User: The target is an actinomycete nucleoside 2-deoxyribosyltransferase: MTPRRTVVSEIPTVFIGGPFKGLVQATTGLVDPAHQRRYERLIEHFTQRGWRTLSAHRQEGWGGAMVAADVCTARDFAWMQECDLFVAFPGHPVSPGTHVEIGWASALGRPTVLLREPGVEPAALIAGLSAVAPVTYLDYEDGLAFPTALDAAVRQLTDRVGVG
The starting design is an 84-residue minibinder: SDEERYRLYADRHLEVLLYILDSGFTATAAELNTPEGKARFREAFREAIAELGLEDIPESDKDFMEEDVLEAAKFLARAKEAQQ

The two are predicted to dock like this:
């Protein structure tokens, strides 16, 4: 297989992370609609650019199809090993599960974009993670300039470490 | 809509921004909010358009692109400043 190059067939994969369980509303069993729309915008952003997207939120039906802890842990770890890029909110509310995933990404050297939210003070190890891992921090906003900034951060990050 | 206009040239917005940054352009977000910083950015933007062969893009679309790329550069500058 190595001699035959499949130049256009390799599709980059992004793992999109962030708070999930803490956003599920008791009354509906589903993630709060405003947060669901935010994740859907990220999924759309990467889909429109030809990426495969991996999302626990979408996979578990935004709360309606949640799975056992050992099932989601094994899946998310396999996704972390598979992905070319990890993009995540560390959380507001704080997401302990996402912090485990951030730890996996940094230990495995996965290129990572951490999306900062206004008024959220990160844990010290999150704030300092770029000292030891291929991590870029971006403030998250719903404006048009954010998509262009995200694309630039992703390009510089994935080119520097080599996507693969 | 602005989203549809952006989507038409999104790859060009990215290429122009990366060209400007790779050519050694540096400024803080605060500097990019001054008339002098915006003028420096406009010069870099025009050079990028010429070097990338993008002169044929309609002027109104290039005006929109310049605004988008300038604001994205501020995002990246703020991100870099926060890491210091």
């Amino acid at each position: 297989m190595t001699p035959r190059r499949t130049v256009v067939s390799e599709i980059p994969t992004v793992f999109i992370g962030g708070p999930f369980k803490g956003l599920v509303q008791a009354t509906t069993g589903l993630v709060d609609p405003a947060h669901q729309r935010r994740y859907e915008r990220l999924i759309e952003h990467f889909t429109q650019r030809g990426w495969r997207t991996l999302s626990a939120h979408r996979q578990e039906g935004w709360g309606g199809a949640m799975v056992a802890a050992d099932v989601c842990t094994a899946r998310d770890f396999a996704w972390m090993q598979e992905c070319d890029l990890f993009v995540a909110f560390p959380g507001h509310p704080v997401s302990p599960g996402t912090h485990v995933e951030i730890g996996w990404a940094s230990a495995l050297g996965r290129p990572t974009v951490l999306l900062r939210e206004p008024g959220v003070e990160p844990a010290a190890l999150i704030a300092g993670l770029s000292a030891v891992a291929p991590v870029t921090y971006l403030d998250y906003e719903d404006g048009l300039a954010f998509p262009t900034a995200l694309d630039a951060a992703v390009r510089q990050l994935t080119d520097r470490v080599g996507v693969g | 809509s602005d989203e549809e206009r952006y989507r038409l040239y999104a790859d060009r917005h990215l290429e122009v921004l990366l060209y400007i940054l790779d050519s050694g352009f540096t400024a803080t977000a605060a500097e990019l909010n001054t008339p002098e910083g915006k003028a420096r950015f406009r010069e870099a933007f025009r050079e990028a358009i010429a070097e990338l062969g993008l002169e044929d893009i309609p002027e109104s679309d290039k005006d929109f692109m310049e605004e988008d790329v300038l604001e994205a550069a501020k995002f990246l500058a703020r991100a870099k400043e926060a890491q210091q």
How does it sit?

Advisor: All structures and binding changes here are computed, and none is confirmed by measurement. The binder's first and fourth helices lie against a target helix spanning Ala145 to Gln156. From the first, Tyr6 hydrogen-bonds to target Arg49 and Thr148, while Leu14, Leu17 and Leu18 gather around target Ala152. From the fourth, Asp68 hydrogen-bonds to target Thr148, and Ala72, Phe75 and Leu76 cover target Ala149.

User: Is Leu14Phe+Ala72Val likely to harm binding?

Advisor: Yes, likely severely. Leu14 rests on target Asp151 and Ala152, and Ala72 on target Thr148 and Ala149. The mutant has no reliable pose. Crowding is plausible, though neither swap can be singled out.

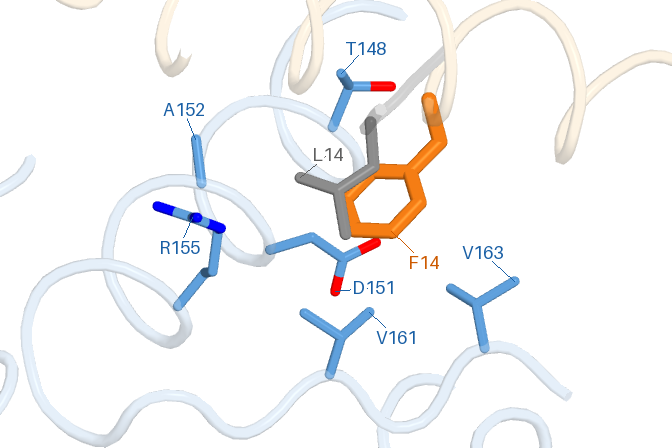
Leu14Phe near target Asp151 and Ala152, with the old side chain gray, the new orange and target residues blue. Dashes in these pictures mark polar contacts in a single prediction; the text goes by what most predictions agree on, which may be fewer bonds.

User: Does Glu71Arg+Ala72Arg bind more strongly than the parent?

Advisor: No, predicted binding weakens sharply, again without a dependable pose. Glu71 only grazes target Ala145, but Ala72 faces the target helix closely, where a long, charged arginine may not fit.

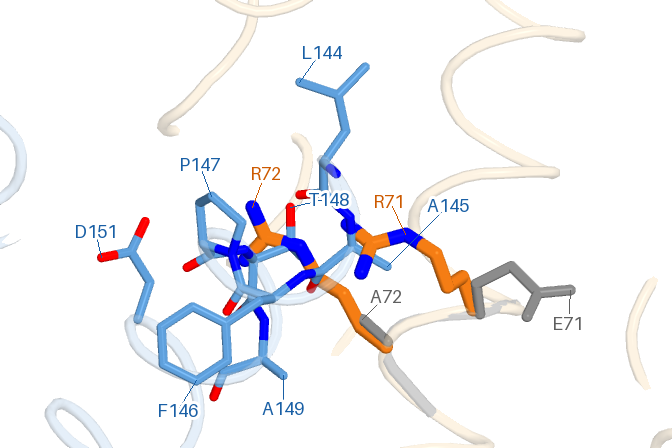
Glu71Arg+Ala72Arg overlaid on the parent's pose, near target Ala145, Thr148 and Ala149.

User: Is Ala72Val+Phe75Tyr a stronger binder?

Advisor: No, it is predicted to be far weaker. Valine adds contact with target Ala145. Tyrosine hydrogen-bonds to the target's Asp139 backbone but gives up phenylalanine's contacts with Ala145 and Phe146. Binder Tyr6 also loses target Arg49, so the extra bulk may shift the helices.

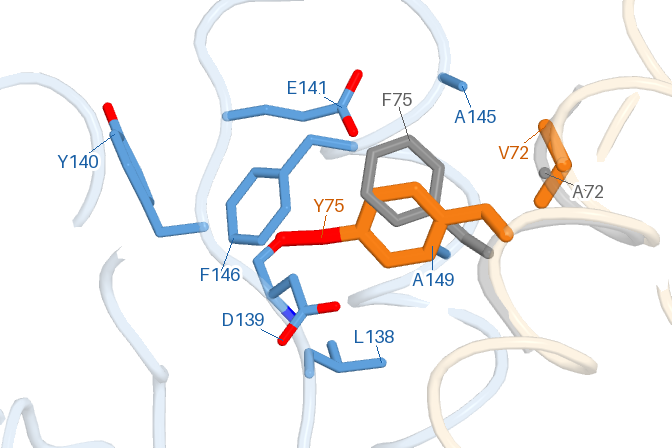
Ala72Val+Phe75Tyr near target Asp139, Ala145 and Phe146.

User: Tell me whether Tyr6Arg+Leu18Met improves affinity.

Advisor: No, predicted affinity is steady. Arginine drops tyrosine's hydrogen bonds and finds no lasting partner, while methionine keeps leucine's contacts with target Ala152 and Arg155. Tyr6 may be dispensable.

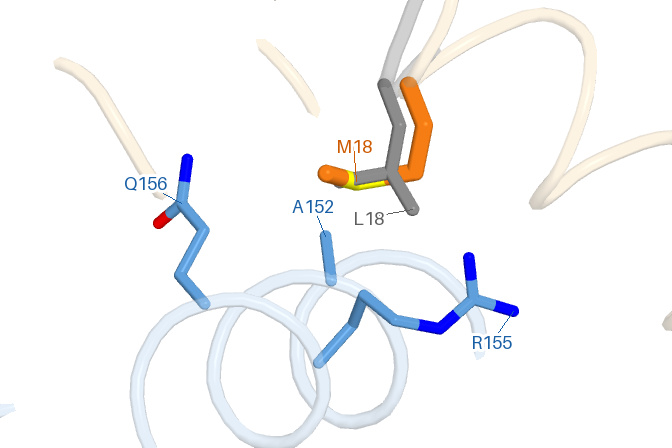
Leu18Met beside target Ala152 and Arg155.

User: Label Ala79His as gain, loss or neutral.

Advisor: A large predicted loss. Ala79 just brushes target Arg116, Tyr137 and Leu138, and with histidine no credible pose emerges. There is probably too little room for a ring.

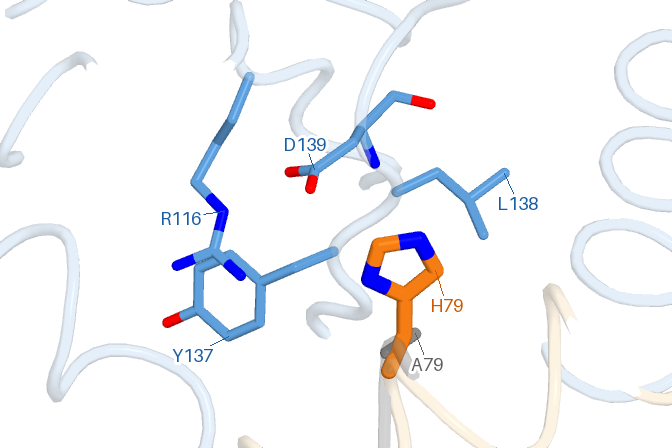
Ala79His near target Arg116, Tyr137 and Leu138.

User: Is Ser23Asn+Phe75Gln likely to be harmful?

Advisor: No, likely neutral. Position 23 makes no stable contact either way. Glutamine covers less surface than phenylalanine but hydrogen-bonds to target Glu141, which also gains a salt bridge from binder Arg78. These polar contacts may offset the lost packing.

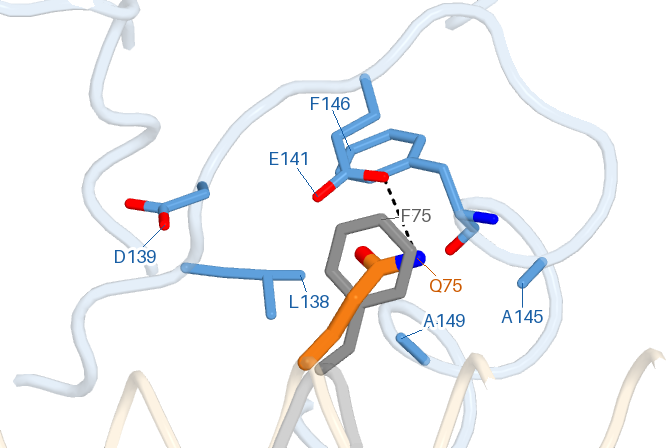
Phe75Gln near target Glu141 and Ala149.

User: Does Leu18Ile+Arg78Tyr strengthen binding?

Advisor: No, modelled binding falls steeply. Isoleucine keeps leucine's partners, and tyrosine lies against target Asp139, which arginine only skimmed. Losing a positive charge near target Asp139 and Glu141 could matter, as could isoleucine's poorer fit in a helix.

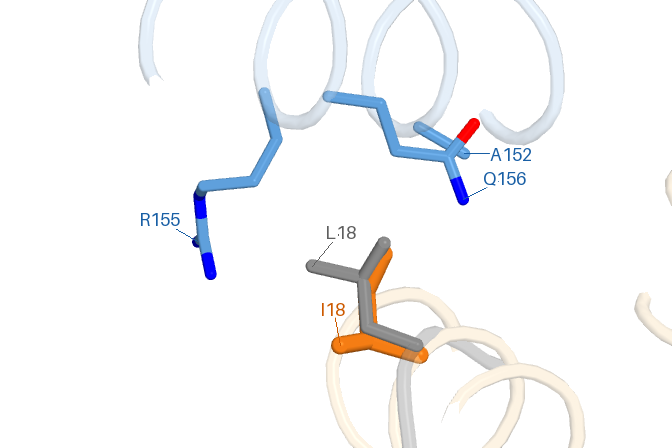
Leu18Ile beside target Ala152 and Arg155.

User: Is Arg7Tyr+Leu18Phe stronger than the parent?

Advisor: No, the two are predicted to be equivalent. Either residue at 7 hardly reaches target Gln48. Phe18 extends leucine's contacts to target Gln156, but binder Leu17 slips off target Ala152.

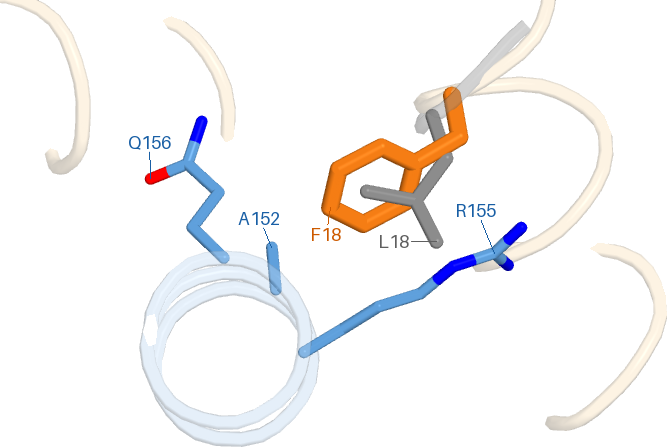
Leu18Phe beside target Ala152, Arg155 and Gln156.

User: Does Asp68Asn improve affinity?

Advisor: Yes, predicted affinity improves, and this mutant becomes the parent. Asparagine keeps aspartate's hydrogen bond to target Thr148, packs against target Ala145 and bonds to its backbone. A neutral amide can donate hydrogen bonds and is probably cheaper to bury than a charge.

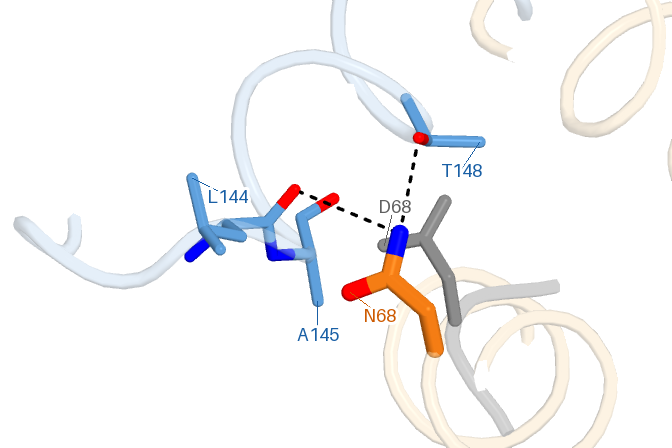
Asp68Asn near target Leu144, Ala145 and Thr148.

User: Gain, loss or neutral for Gln83Leu?

Advisor: A large predicted loss. In this parent, glutamine touches target Ser130 and Tyr137 and hydrogen-bonds to the target's Val135 backbone. Leucine keeps only Tyr137, suggesting that the polar tip anchors the binder's end.

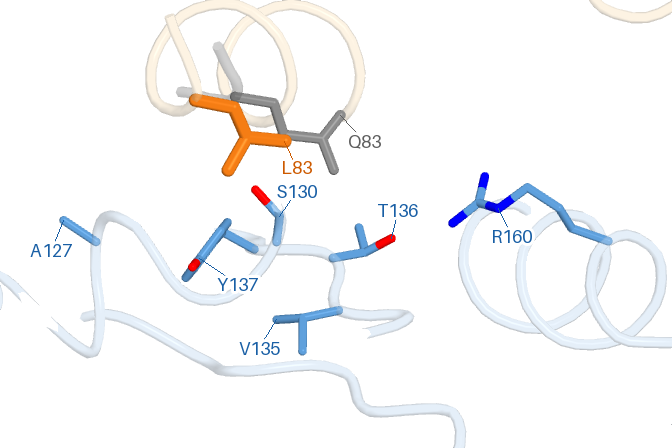
Gln83Leu near target Ser130, Val135 and Tyr137.

User: Is Leu18Phe alone likely to be harmful?

Advisor: Yes, likely harmful. The ring again adds target Gln156, while binder Tyr6 trades target Arg49 for Thr148. The contacts don't explain why this differs from the earlier neutral pair, which had Tyr7 and Asp68.

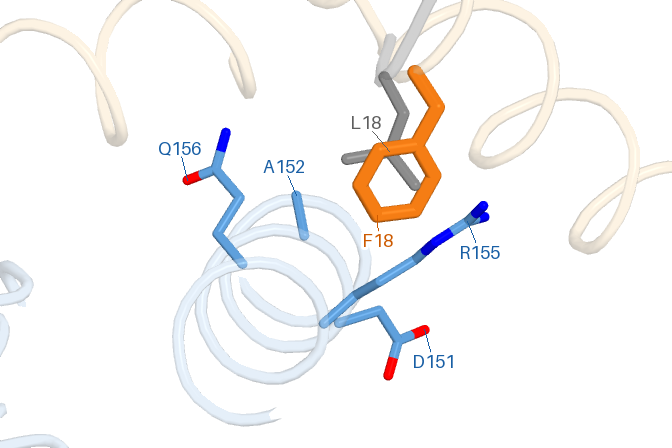
Leu18Phe near target Ala152, Arg155 and Gln156.

User: Does Asn68Ser give stronger binding?

Advisor: No, predicted binding weakens greatly. Serine loses both of asparagine's hydrogen bonds and scarcely meets target Leu144 and Ala145. It seems too short to span the gap.

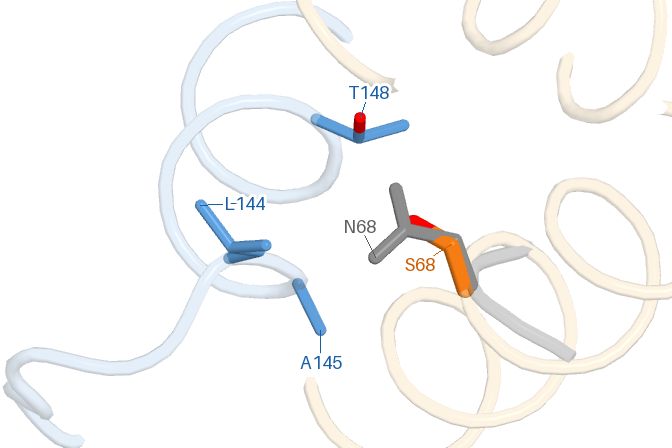
Asn68Ser near target Leu144, Ala145 and Thr148.

User: Is Glu71Met a stronger binder?

Advisor: No, far weaker in the prediction. Glutamate has little contact with target Ala145, whereas methionine lands on target Val154 and Arg155 in a different pose. An exposed greasy side chain may encourage a competing arrangement.

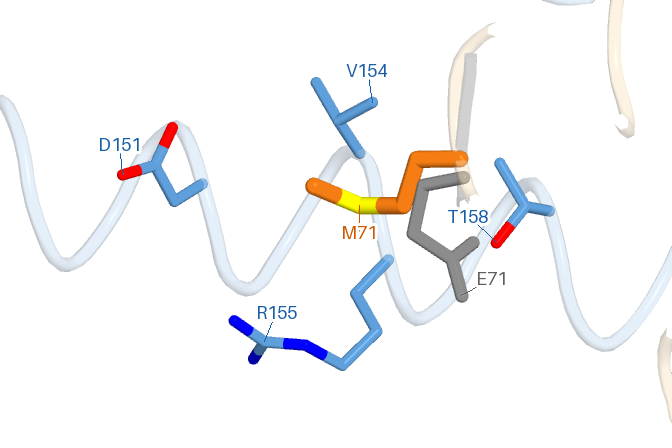
Glu71Met near target Val154 and Arg155, with the old binder overlaid on the new pose.

User: Tell me whether Arg12Glu+Asn68Met improves affinity.

Advisor: Yes, predicted affinity improves, and both swaps carry forward into the new parent. Position 12 holds no steady contact before or after. Methionine exchanges asparagine's hydrogen bonds for hydrophobic packing on target Leu144. Binder Glu3 also reaches that leucine, and binder Glu15 forms a salt bridge with target Arg155. This pair alone cannot apportion the credit.

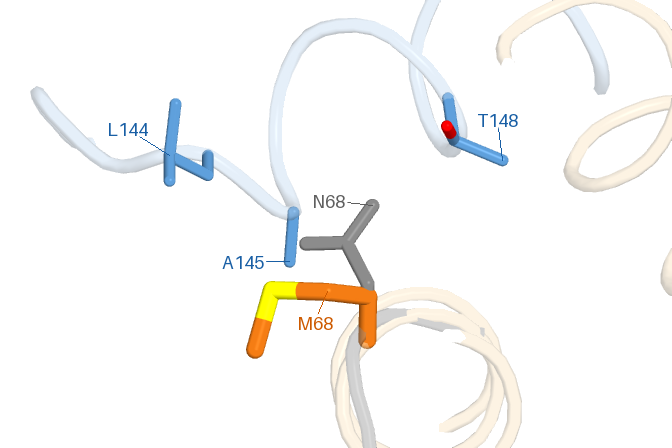
Asn68Met near target Leu144, Ala145 and Thr148.

User: How would you label Phe64Tyr?

Advisor: A large predicted loss. Both rings merely graze target Leu144, though binder Glu3, Leu76 and Ala82 each lose a contact. The local contacts offer no clear reason.

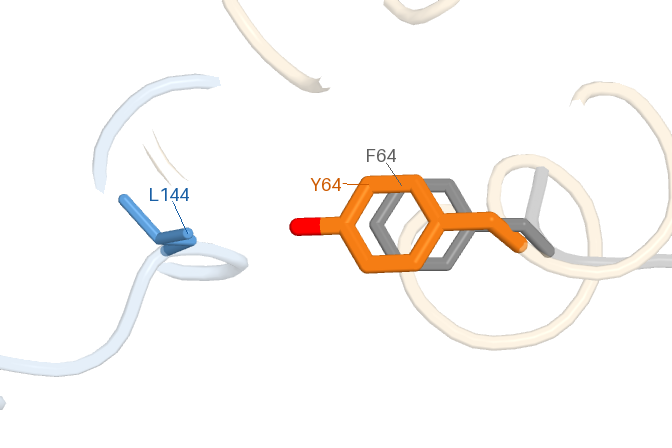
Phe64Tyr beside target Leu144.

User: Is Met68Asp likely to hurt binding?

Advisor: Yes, likely badly. Aspartate recovers the hydrogen bond to target Thr148 but abandons target Leu144. That bond apparently cannot repay the lost packing and a partly buried charge.

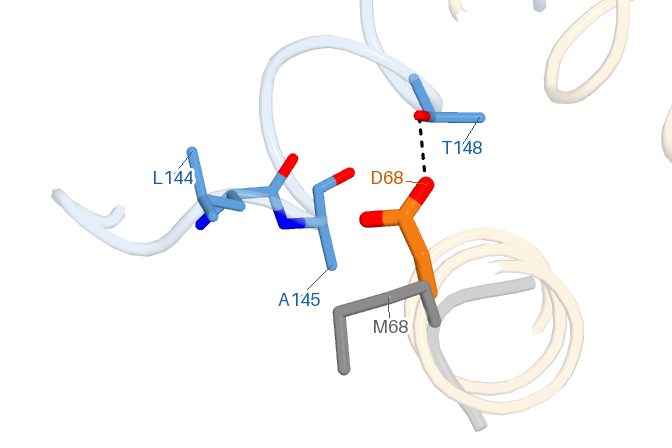
Met68Asp near target Leu144, Ala145 and Thr148.

User: Does Leu14Ala+Phe75Tyr bring stronger binding?

Advisor: No, computed binding drops sharply. Alanine loses leucine's contact with target Ala152. Tyrosine hydrogen-bonds to target Glu141 but leaves Leu138 and Asp139, and binder Leu76 lifts off target Ala152 and Ala153. Thinner helix packing may be responsible, with either swap contributing.

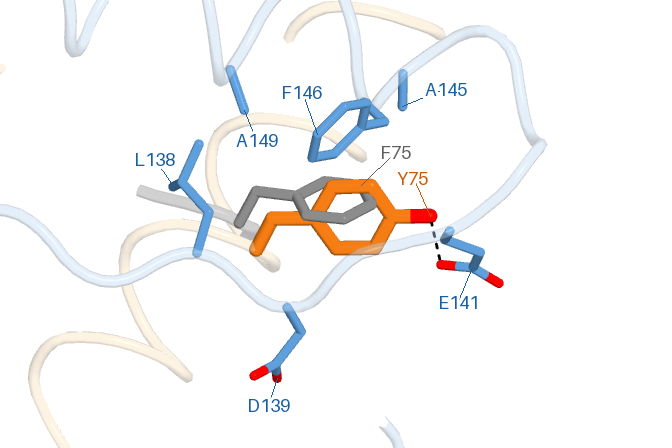
Phe75Tyr near target Leu138, Asp139 and Glu141.

User: Is Met68Asn stronger than the parent?

Advisor: No, it is predicted to be much weaker. Asparagine barely reaches target Leu144 and Ala145, and its earlier hydrogen bonds do not return. Since Glu12 stays, this isolates methionine's advantage in this parent, probably its nonpolar reach to target Leu144.

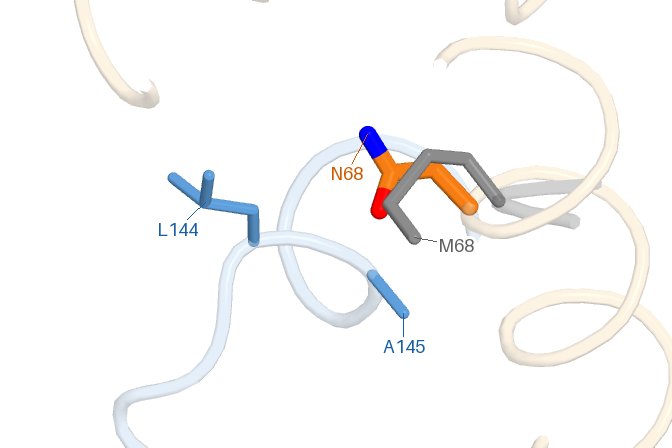
Met68Asn near target Leu144 and Ala145.

User: Which design is best overall?

Advisor: The one carrying Arg12Glu+Asp68Met relative to the start, with far better predicted binding and a confidently modelled interface: SDEERYRLYADEHLEVLLYILDSGFTATAAELNTPEGKARFREAFREAIAELGLEDIPESDKDFMEEMVLEAAKFLARAKEAQQ

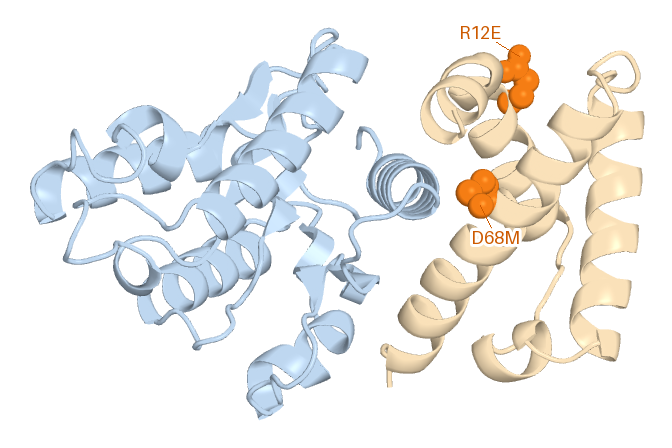
The final complex, with the target pale blue, the binder pale orange and side chains that differ from the start as orange spheres.

User: What does this target want from a binder?

Advisor: The predictions favor close, mostly nonpolar packing over target Ala149, Ala152 and Ala153. On the binder, that means leucines at 14, 17, 18 and 76, alanine at 72 and phenylalanine at 75, although Met18 and Gln75 are each tolerated within a pair. Position 68 does best with methionine reaching target Leu144, rather than aspartate, asparagine or serine.

Polar contacts line the rim: binder Gln83 meets the target's Val135 backbone, and binder Glu15 and Arg78 pair with target Arg155 and Asp139. Of these, only Gln83 is swapped alone.

The predictions argue against histidine at 79, methionine at 71, tyrosine at 64 and leucine at 83, and offer no support for a ring at 18. Larger residues at 72 and tyrosine at 75 also look unfavorable, though they appear only in pairs.